Engineer: The starting design is an 88-residue minibinder against a DUF3331 domain-containing protein from Comamonadaceae.

Target sequence: MSKLLSINARPSDGLASLTVRDSGELYSGQLWSKCKARKSGVCDASGERYRPGAEIYRPVGNSRNRSMRILAALIDNT

Starting binder: MEKELKMKDGRIFRVDGEIQYDEDKDNYFIELIGDNGERASGLIDMKKLKLYILYKKKVYTFTVPKPKNDSEIIKKVKKALNEVLASQ

Predicted complex (target, then binder):
């Protein structure tokens, strides 16, 4: 199931406030920023694989879920 | 560096950890925790000169002059957070 529960705000291009669940923890209204992937990975919202250069969002700061990644299309197109 | 933010309404927030800088995005991020356990955070986008305050799941946007050091970052976040708290 998708770990992305809601998009709470998009205050600017490439910046979003998201509510996500990871390992039973709820991160409510956490800031995430868009970047280009430097490595292959798996989208935490859809389970889709992505390659380096893909546009993704990642948490801002040093939270426990800082390794989470979400494909930008799921944030920007919603 | 001042780590306590005494707010106009009497609340006290402390900087939780360090001010974090993202070289690629040229932004500063600061996490705050209040004496009563409330949380807030601020992000200053140095390219757009915008300050985003996250409080109670909402994001409030301010235009700010470019801060020159950590003390100015804290002052700008404190000023903006005072406005957010007053707007409840």
């Amino acid at each position: 199931m998708s770990k992305l529960l809601s998009i709470n705000a998009r205050p600017s291009d490439g910046l979003a406030s998201l509510t996500v669940r990871d390992s039973g923890e709820l991160y409510s209204g956490q800031l995430w920023s868009k970047c280009k992937a430097r490595k292959s990975g798996v989208c935490d919202a859809s389970g889709e694989r992505y390659r380096p250069g893909a546009e993704i969002y990642r948490p801002v700061g040093n939270s426990r879920n800082r390794s989470m990644r979400i494909l930008a299309a799921l944030i920007d197109n919603t | 560096m001042e780590k306590e933010l005494k707010m106009k309404d009497g609340r006290i927030f402390r900087v939780d950890g360090e001010i974090q800088y993202d070289e690629d995005k040229d932004n500063y991020f600061i996490e705050l925790i209040g004496d009563n356990g409330e949380r807030a955070s601020g992000l200053i986008d140095m390219k757009k000169l915008k300050l985003y305050i996250l409080y109670k799941k909402k994001v409030y946007t301010f235009t700010v002059p470019k801060p020159k050091n950590d003390s100015e970052i804290i002052k700008k976040v404190k000023k903006a957070l005072n406005e957010v708290l007053a707007s409840q």

How does it sit?

Analyst: All the structures and binding outcomes here are computational predictions, not measurements. The binder mainly uses its strands. Its Gln20, Phe29 and Leu43 cover the target's Val60–Gly61 loop. Its Tyr52 lies against target Pro11, Ser12 and Leu15, with Val59 also on Pro11, and its Leu54 meets target Gly29. From the binder's loops, Lys25 hydrogen-bonds to the backbone of target Lys34, and Lys57 to target Ser28.

Engineer: Each variant is compared with its parent, the best design so far. What happens with phenylalanine 29 to valine and lysine 57 to tyrosine, at the positions touching target Val60, Gly61 and Ser28?

Analyst: The variant is far less likely to bind, by the model, and has no reliable placement. Valine may cover too little of the target loop, but either mutation could be responsible.

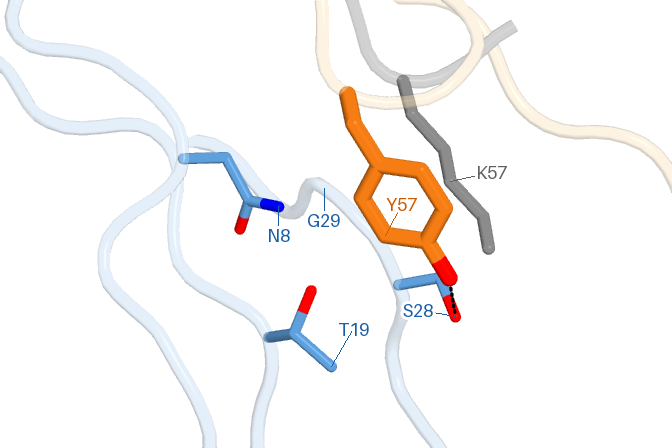
Lysine 57 to tyrosine near target Asn8, Thr19, Ser28 and Gly29, with the old side chain gray, the new one orange and target residues blue. In every panel, a dashed line is a polar contact in that particular model; the discussion ignores those that don't recur across predictions.

Engineer: Lys25 bonds to target Lys34, while Lys48 only grazes target Ser12 and Asp13. What about lysine 25 to methionine with lysine 48 to arginine?

Analyst: The predicted effect is neutral. Met25 rests against target Ser33 and Arg58, and Arg48 forms a salt bridge and a backbone hydrogen bond with target Asp13. Binder Leu43 gains target Leu15, while Leu54 loses target Gly29. Gains and losses may cancel.

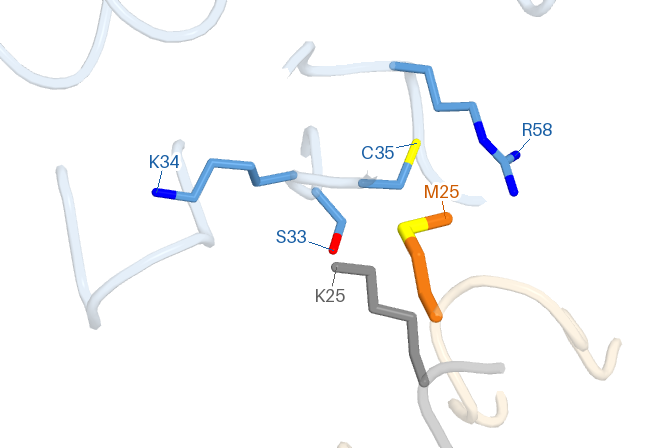
Lysine 25 to methionine near target Ser33, Lys34, Cys35 and Arg58.

Engineer: And lysine 57 to leucine alone, at the loop position bonded to target Ser28?

Analyst: The modelled interaction gets stronger, and this becomes the parent. Leu57 lies against Ser28 without a hydrogen bond. Nonpolar contact probably serves better here than a bond from a flexible, charged side chain.

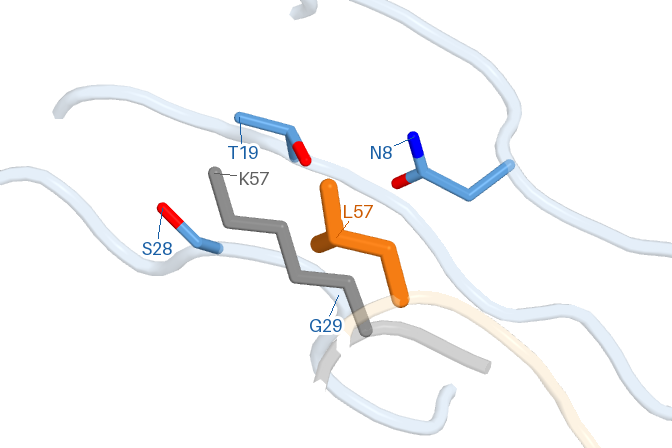
Lysine 57 to leucine near target Asn8, Thr19, Ser28 and Gly29.

Engineer: Take aspartate 24 to glutamate and lysine 48 to glutamate. Asp24 has no lasting target contact, and Lys48 brushes target Ser12 and Asp13.

Analyst: The predicted effect is positive, and both are carried forward. Glu24 forms a salt bridge with target Arg38, while Glu48 has no steady partner. The bridge is a plausible reason, though the mutations aren't separated.

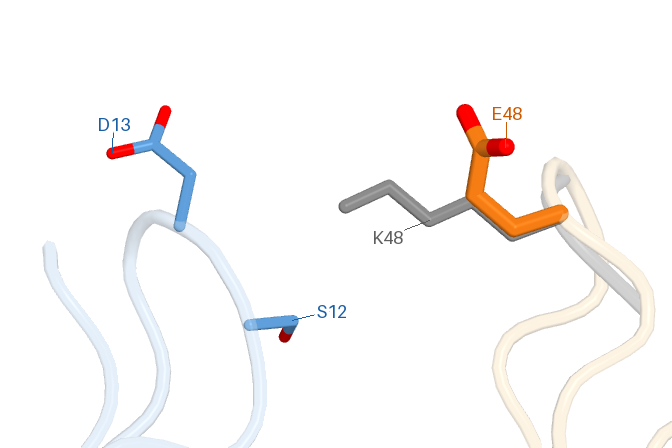
Lysine 48 to glutamate near target Ser12 and Asp13.

Engineer: Ser41, on a binder strand, makes no consistent target contact. How does serine 41 to leucine fare?

Analyst: It is much less likely to bind, by the model, with no dependable docking. The contacts don't explain this, though a larger side chain might crowd the interface.

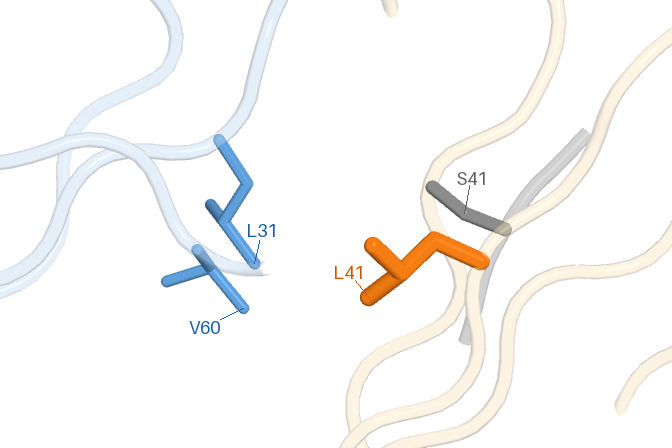
Serine 41 to leucine near target Leu31 and Val60.

Engineer: What about serine 41 to arginine with leucine 43 to asparagine? Of the two, only Leu43 touches the target, at Val60.

Analyst: The predicted effect is strongly negative, and the complex is left uncertain. Bulk at 41 could again be the trouble, as could a polar amide facing the nonpolar Val60.

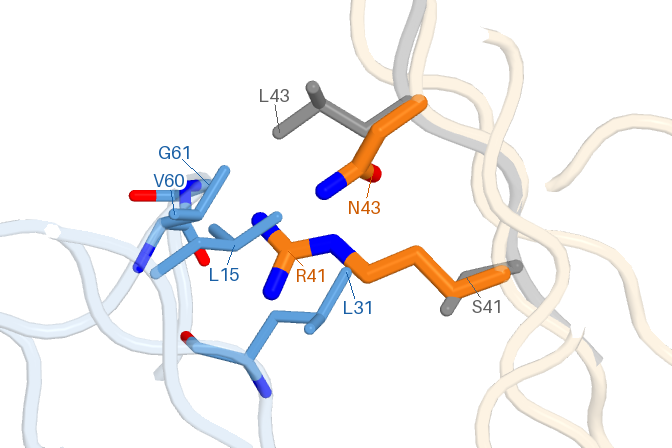
Leucine 43 to asparagine and serine 41 to arginine, laid onto the earlier design's pose near target Leu15, Leu31, Val60 and Gly61.

Engineer: Consider lysine 25 to glutamine and leucine 54 to phenylalanine. Lys25 bonds to target Lys34, and in this parent Leu54 touches target Gly29 and Gln30.

Analyst: The modelled interaction gets much weaker. Gln25 keeps the backbone bond, but Phe54 meets target Ser17 and Leu31 instead, and binder Leu43 shifts from target Val60 to Leu15. The ring may be too bulky, although its effect isn't isolated.

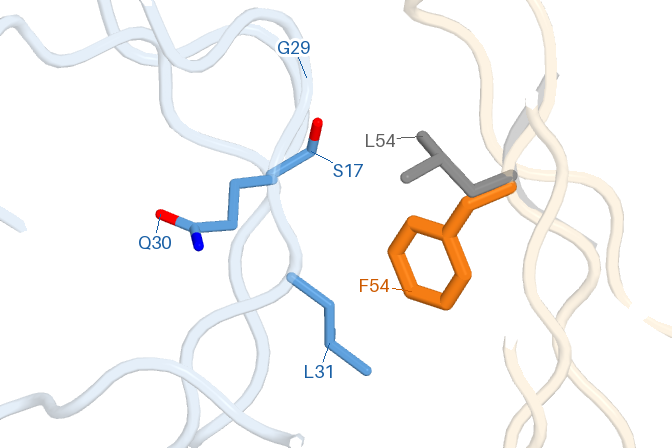
Leucine 54 to phenylalanine near target Ser17, Gly29, Gln30 and Leu31.

Engineer: Leu43 sits against target Val60, and Leu57 against target Ser28. What do leucine 43 to valine and leucine 57 to proline do?

Analyst: Together they leave the design far less likely to bind, by the model, which finds no trustworthy arrangement. Valine has less reach and proline constrains the loop backbone, so either could matter.

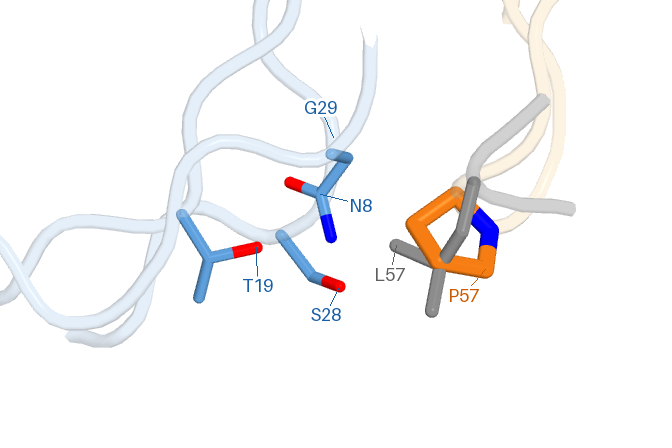
Leucine 57 to proline near target Asn8, Thr19, Ser28 and Gly29.

Engineer: And lysine 25 to proline with phenylalanine 29 to leucine? Lys25 has its bond to target Lys34, and Phe29 here spans target Leu31, Val60 and Gly61.

Analyst: The predicted effect is very negative, with no clear binding position. Proline cannot donate that hydrogen bond, and leucine lacks the ring's broad face. Both may contribute.

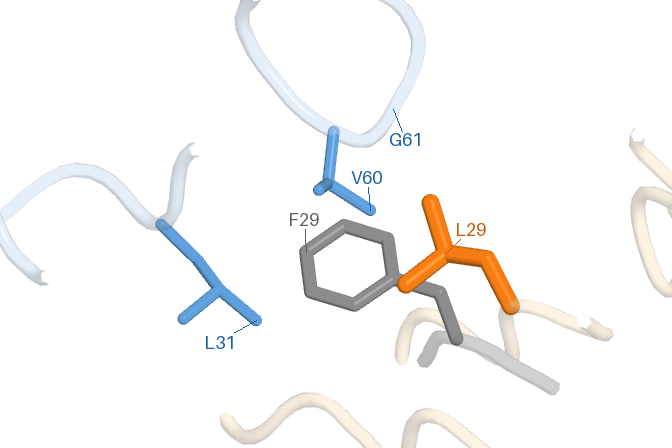
Phenylalanine 29 to leucine near target Leu31, Val60 and Gly61.

Engineer: Suppose we pair glutamate 24 to glutamine, at the bridge to target Arg38, with phenylalanine 29 to arginine, on that same three-residue patch.

Analyst: The modelled interaction gets far weaker, and no placement is convincing. The pair removes the charge that complements Arg38 and puts a charge on a nonpolar patch, both plausible costs.

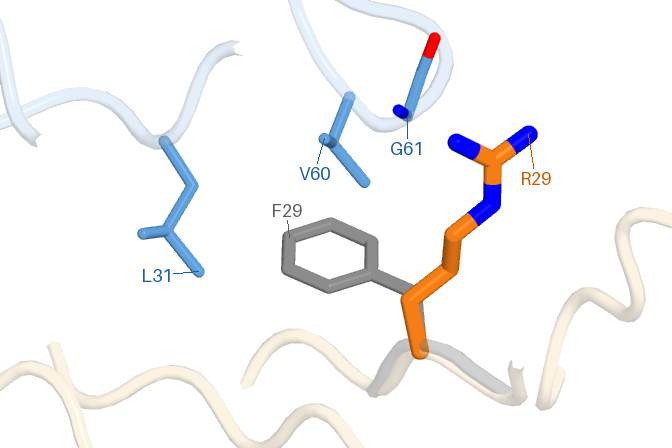
Phenylalanine 29 to arginine, laid onto the earlier design's pose near target Leu31, Val60 and Gly61.

Engineer: What about phenylalanine 29 to leucine with leucine 57 to isoleucine, at that patch and at target Ser28?

Analyst: This variant is much less likely to bind, by the model. Leu29 retains only Val60, Ile57 touches target Asn8 instead of Ser28, and binder Gln20 loses target Gly61. Both mutations stay nonpolar, which suggests that shape matters too.

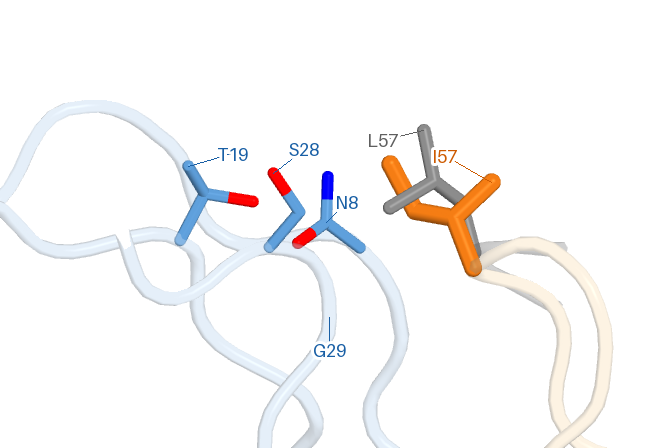
Leucine 57 to isoleucine near target Asn8, Thr19, Ser28 and Gly29.

Engineer: Starting from the same Arg38 bridge and ring contacts, how about glutamate 24 to serine and phenylalanine 29 to tyrosine?

Analyst: The predicted effect is negative. Tyr29 still covers target Leu31, Val60 and Gly61, but Ser24 has no stable contact. The lost bridge is a likely cost, though the added hydroxyl at 29 may also count.

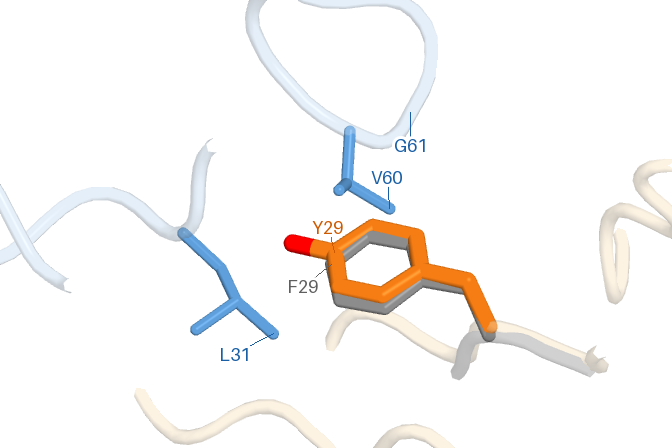
Phenylalanine 29 to tyrosine near target Leu31, Val60 and Gly61.

Engineer: Gln20 touches target Gly61, and Val59 now meets target Ala9 and Pro11. What follows from glutamine 20 to histidine and valine 59 to tryptophan?

Analyst: The modelled interaction weakens sharply, and the binder can't be placed with confidence. Tryptophan may overfill valine's space, but histidine could share the blame.

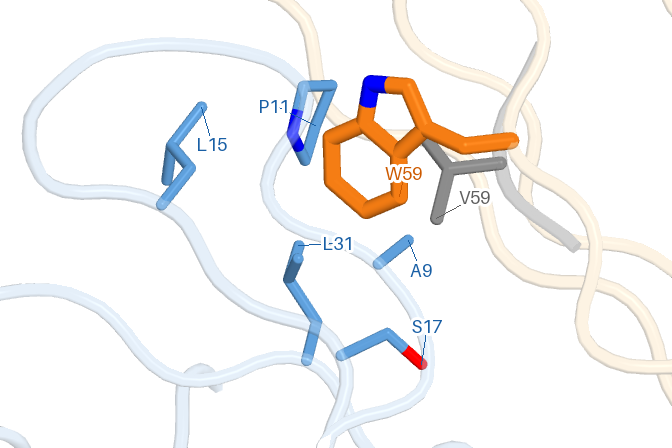
Valine 59 to tryptophan near target Ala9, Pro11, Leu15, Ser17 and Leu31.

Engineer: Asp22, on a strand, only skims target Arg58. What does aspartate 22 to glutamine do?

Analyst: It makes the design far less likely to bind, by the model. Gln22 lightly brushes target Ser33, Val60 and Gly61. Such faint contacts don't explain the drop, though losing a negative charge near Arg58 might.

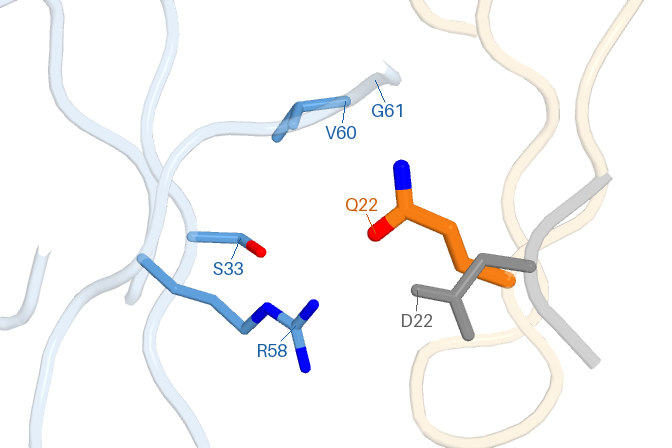
Aspartate 22 to glutamine near target Ser33, Arg58, Val60 and Gly61.

Engineer: Take leucine 54 to glutamine with isoleucine 74 to valine. Leu54 lies against target Gly29 and Gln30, while Ile74, in the binder's helix, has no regular target contact.

Analyst: The modelled interaction gets much stronger, making this the new parent. Gln54 hydrogen-bonds to target Ser17 and rests against Gly29 and Leu31, and binder Leu57 adds target Asn8. A slender, polar-tipped side chain may suit this partly polar site. Val74 stays off the target, but an indirect contribution remains possible.

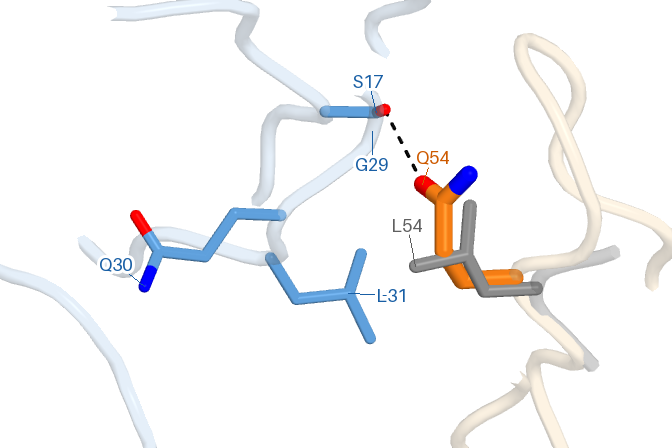
Leucine 54 to glutamine near target Ser17, Gly29, Gln30 and Leu31.

Engineer: Glu24 pairs with target Arg38, and Leu57 now touches target Asn8 and Ser28. What about glutamate 24 to glycine and leucine 57 to histidine?

Analyst: The predicted effect is heavily negative. Gly24 loses the bridge, while His57 keeps both contacts and adds a hydrogen bond to Ser28. The missing bridge, a looser loop or the more polar residue at 57 could each be at fault.

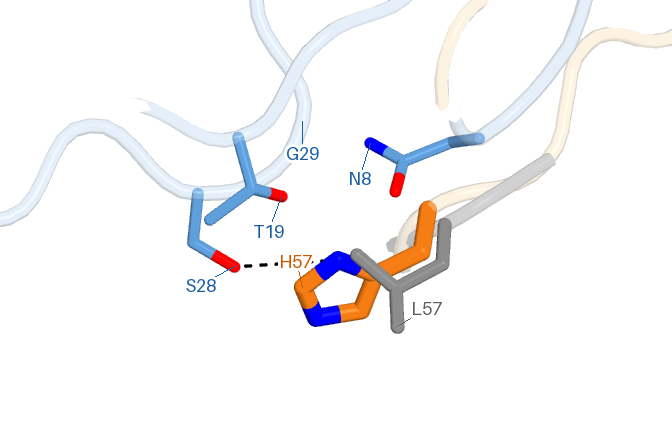
Leucine 57 to histidine near target Asn8, Thr19, Ser28 and Gly29.

Engineer: And glutamate 24 to aspartate with phenylalanine 29 to threonine? Glu24 has its bridge, and this parent's Phe29 covers target Val60 and Gly61.

Analyst: The modelled interaction gets weaker. Asp24 still bridges to target Arg38, but Thr29 reaches only Val60. Reduced coverage of the loop seems the likelier cause, though it isn't isolated.

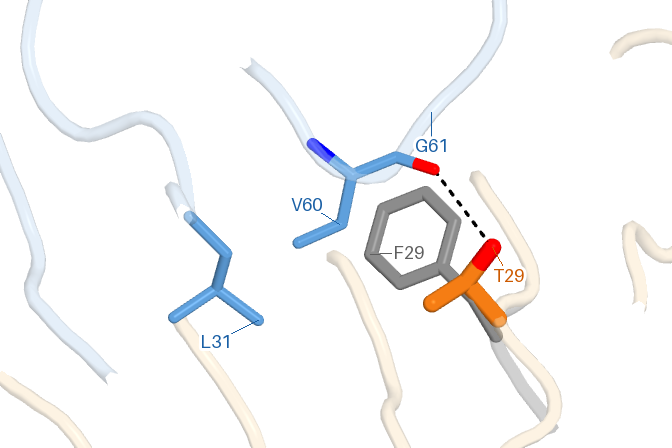
Phenylalanine 29 to threonine near target Leu31, Val60 and Gly61.

Engineer: Then what does phenylalanine 29 to leucine do alone, against Val60 and Gly61?

Analyst: It is less likely to bind, by the model. Leu29 keeps only Val60. Binder Gln20 and Gln54 gain bonds to the backbone of target Asn62 and Gly29, respectively, and Leu43 trades target Val60 for Leu31. Binder Lys25 loses target Ser33, and Leu57 loses target Ser28. The ring seems to help seat the whole interface.

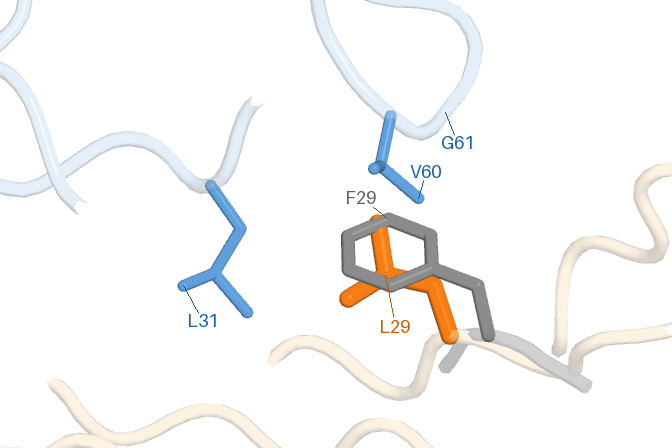
Phenylalanine 29 to leucine near target Leu31, Val60 and Gly61.

Engineer: Gln54 bonds to target Ser17 and touches Gly29 and Leu31. How does glutamine 54 to glutamate compare?

Analyst: The modelled interaction is essentially unchanged, so the parent stays. Glu54 keeps Gly29 and Leu31 without the Ser17 bond, and binder Phe29 gains target Leu31. Shape and polarity may therefore matter more than that particular bond.

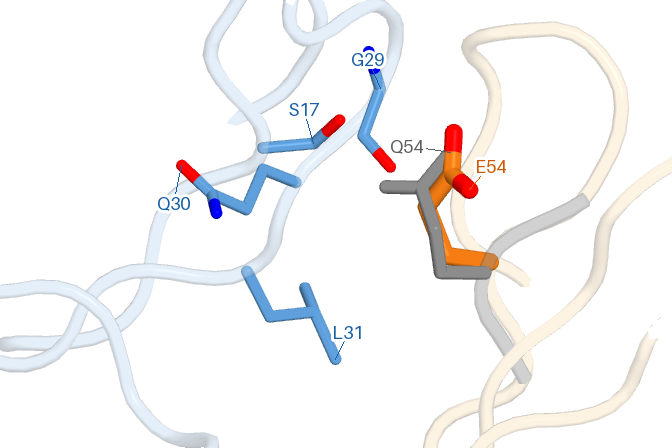
Glutamine 54 to glutamate near target Ser17, Gly29, Gln30 and Leu31.

Engineer: Which design comes out best overall?

Analyst: The one carrying Glu24, Glu48, Gln54, Leu57 and Val74. By the model, it is far more likely to bind than the start, and its interface is confidently predicted.

Final binder: MEKELKMKDGRIFRVDGEIQYDEEKDNYFIELIGDNGERASGLIDMKELKLYIQYKLKVYTFTVPKPKNDSEIVKKVKKALNEVLASQ

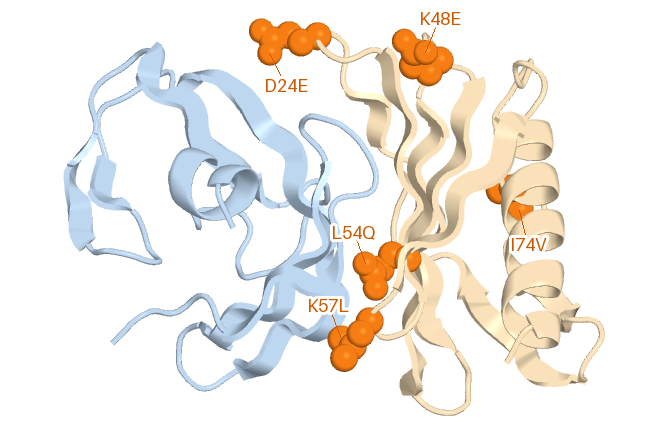
The final complex, with the target pale blue, the binder pale orange and side chains that differ from the start as orange spheres.

Engineer: So what does this target want from a binder?

Analyst: The predictions favor phenylalanine at binder position 29 and leucine at 43 over the target's Val60–Gly61 loop. They favor glutamine or glutamate at 54, against target Gly29 and Leu31, and leucine at 57, against target Asn8 and Ser28. Glutamate at 24 pairs with target Arg38, though that position only ever changes alongside another. Binder Lys25 holds the backbone of target Lys34, while Tyr52 and Val59 cover the area around target Pro11.

The predictions disfavor replacing the ring at 29 with something smaller, enlarging Ser41 and neutralizing Asp22. Paired mutations also suggest, less certainly, avoiding bulky rings at 54 and 59, proline at 25 or 57, and loss of the acid at 24.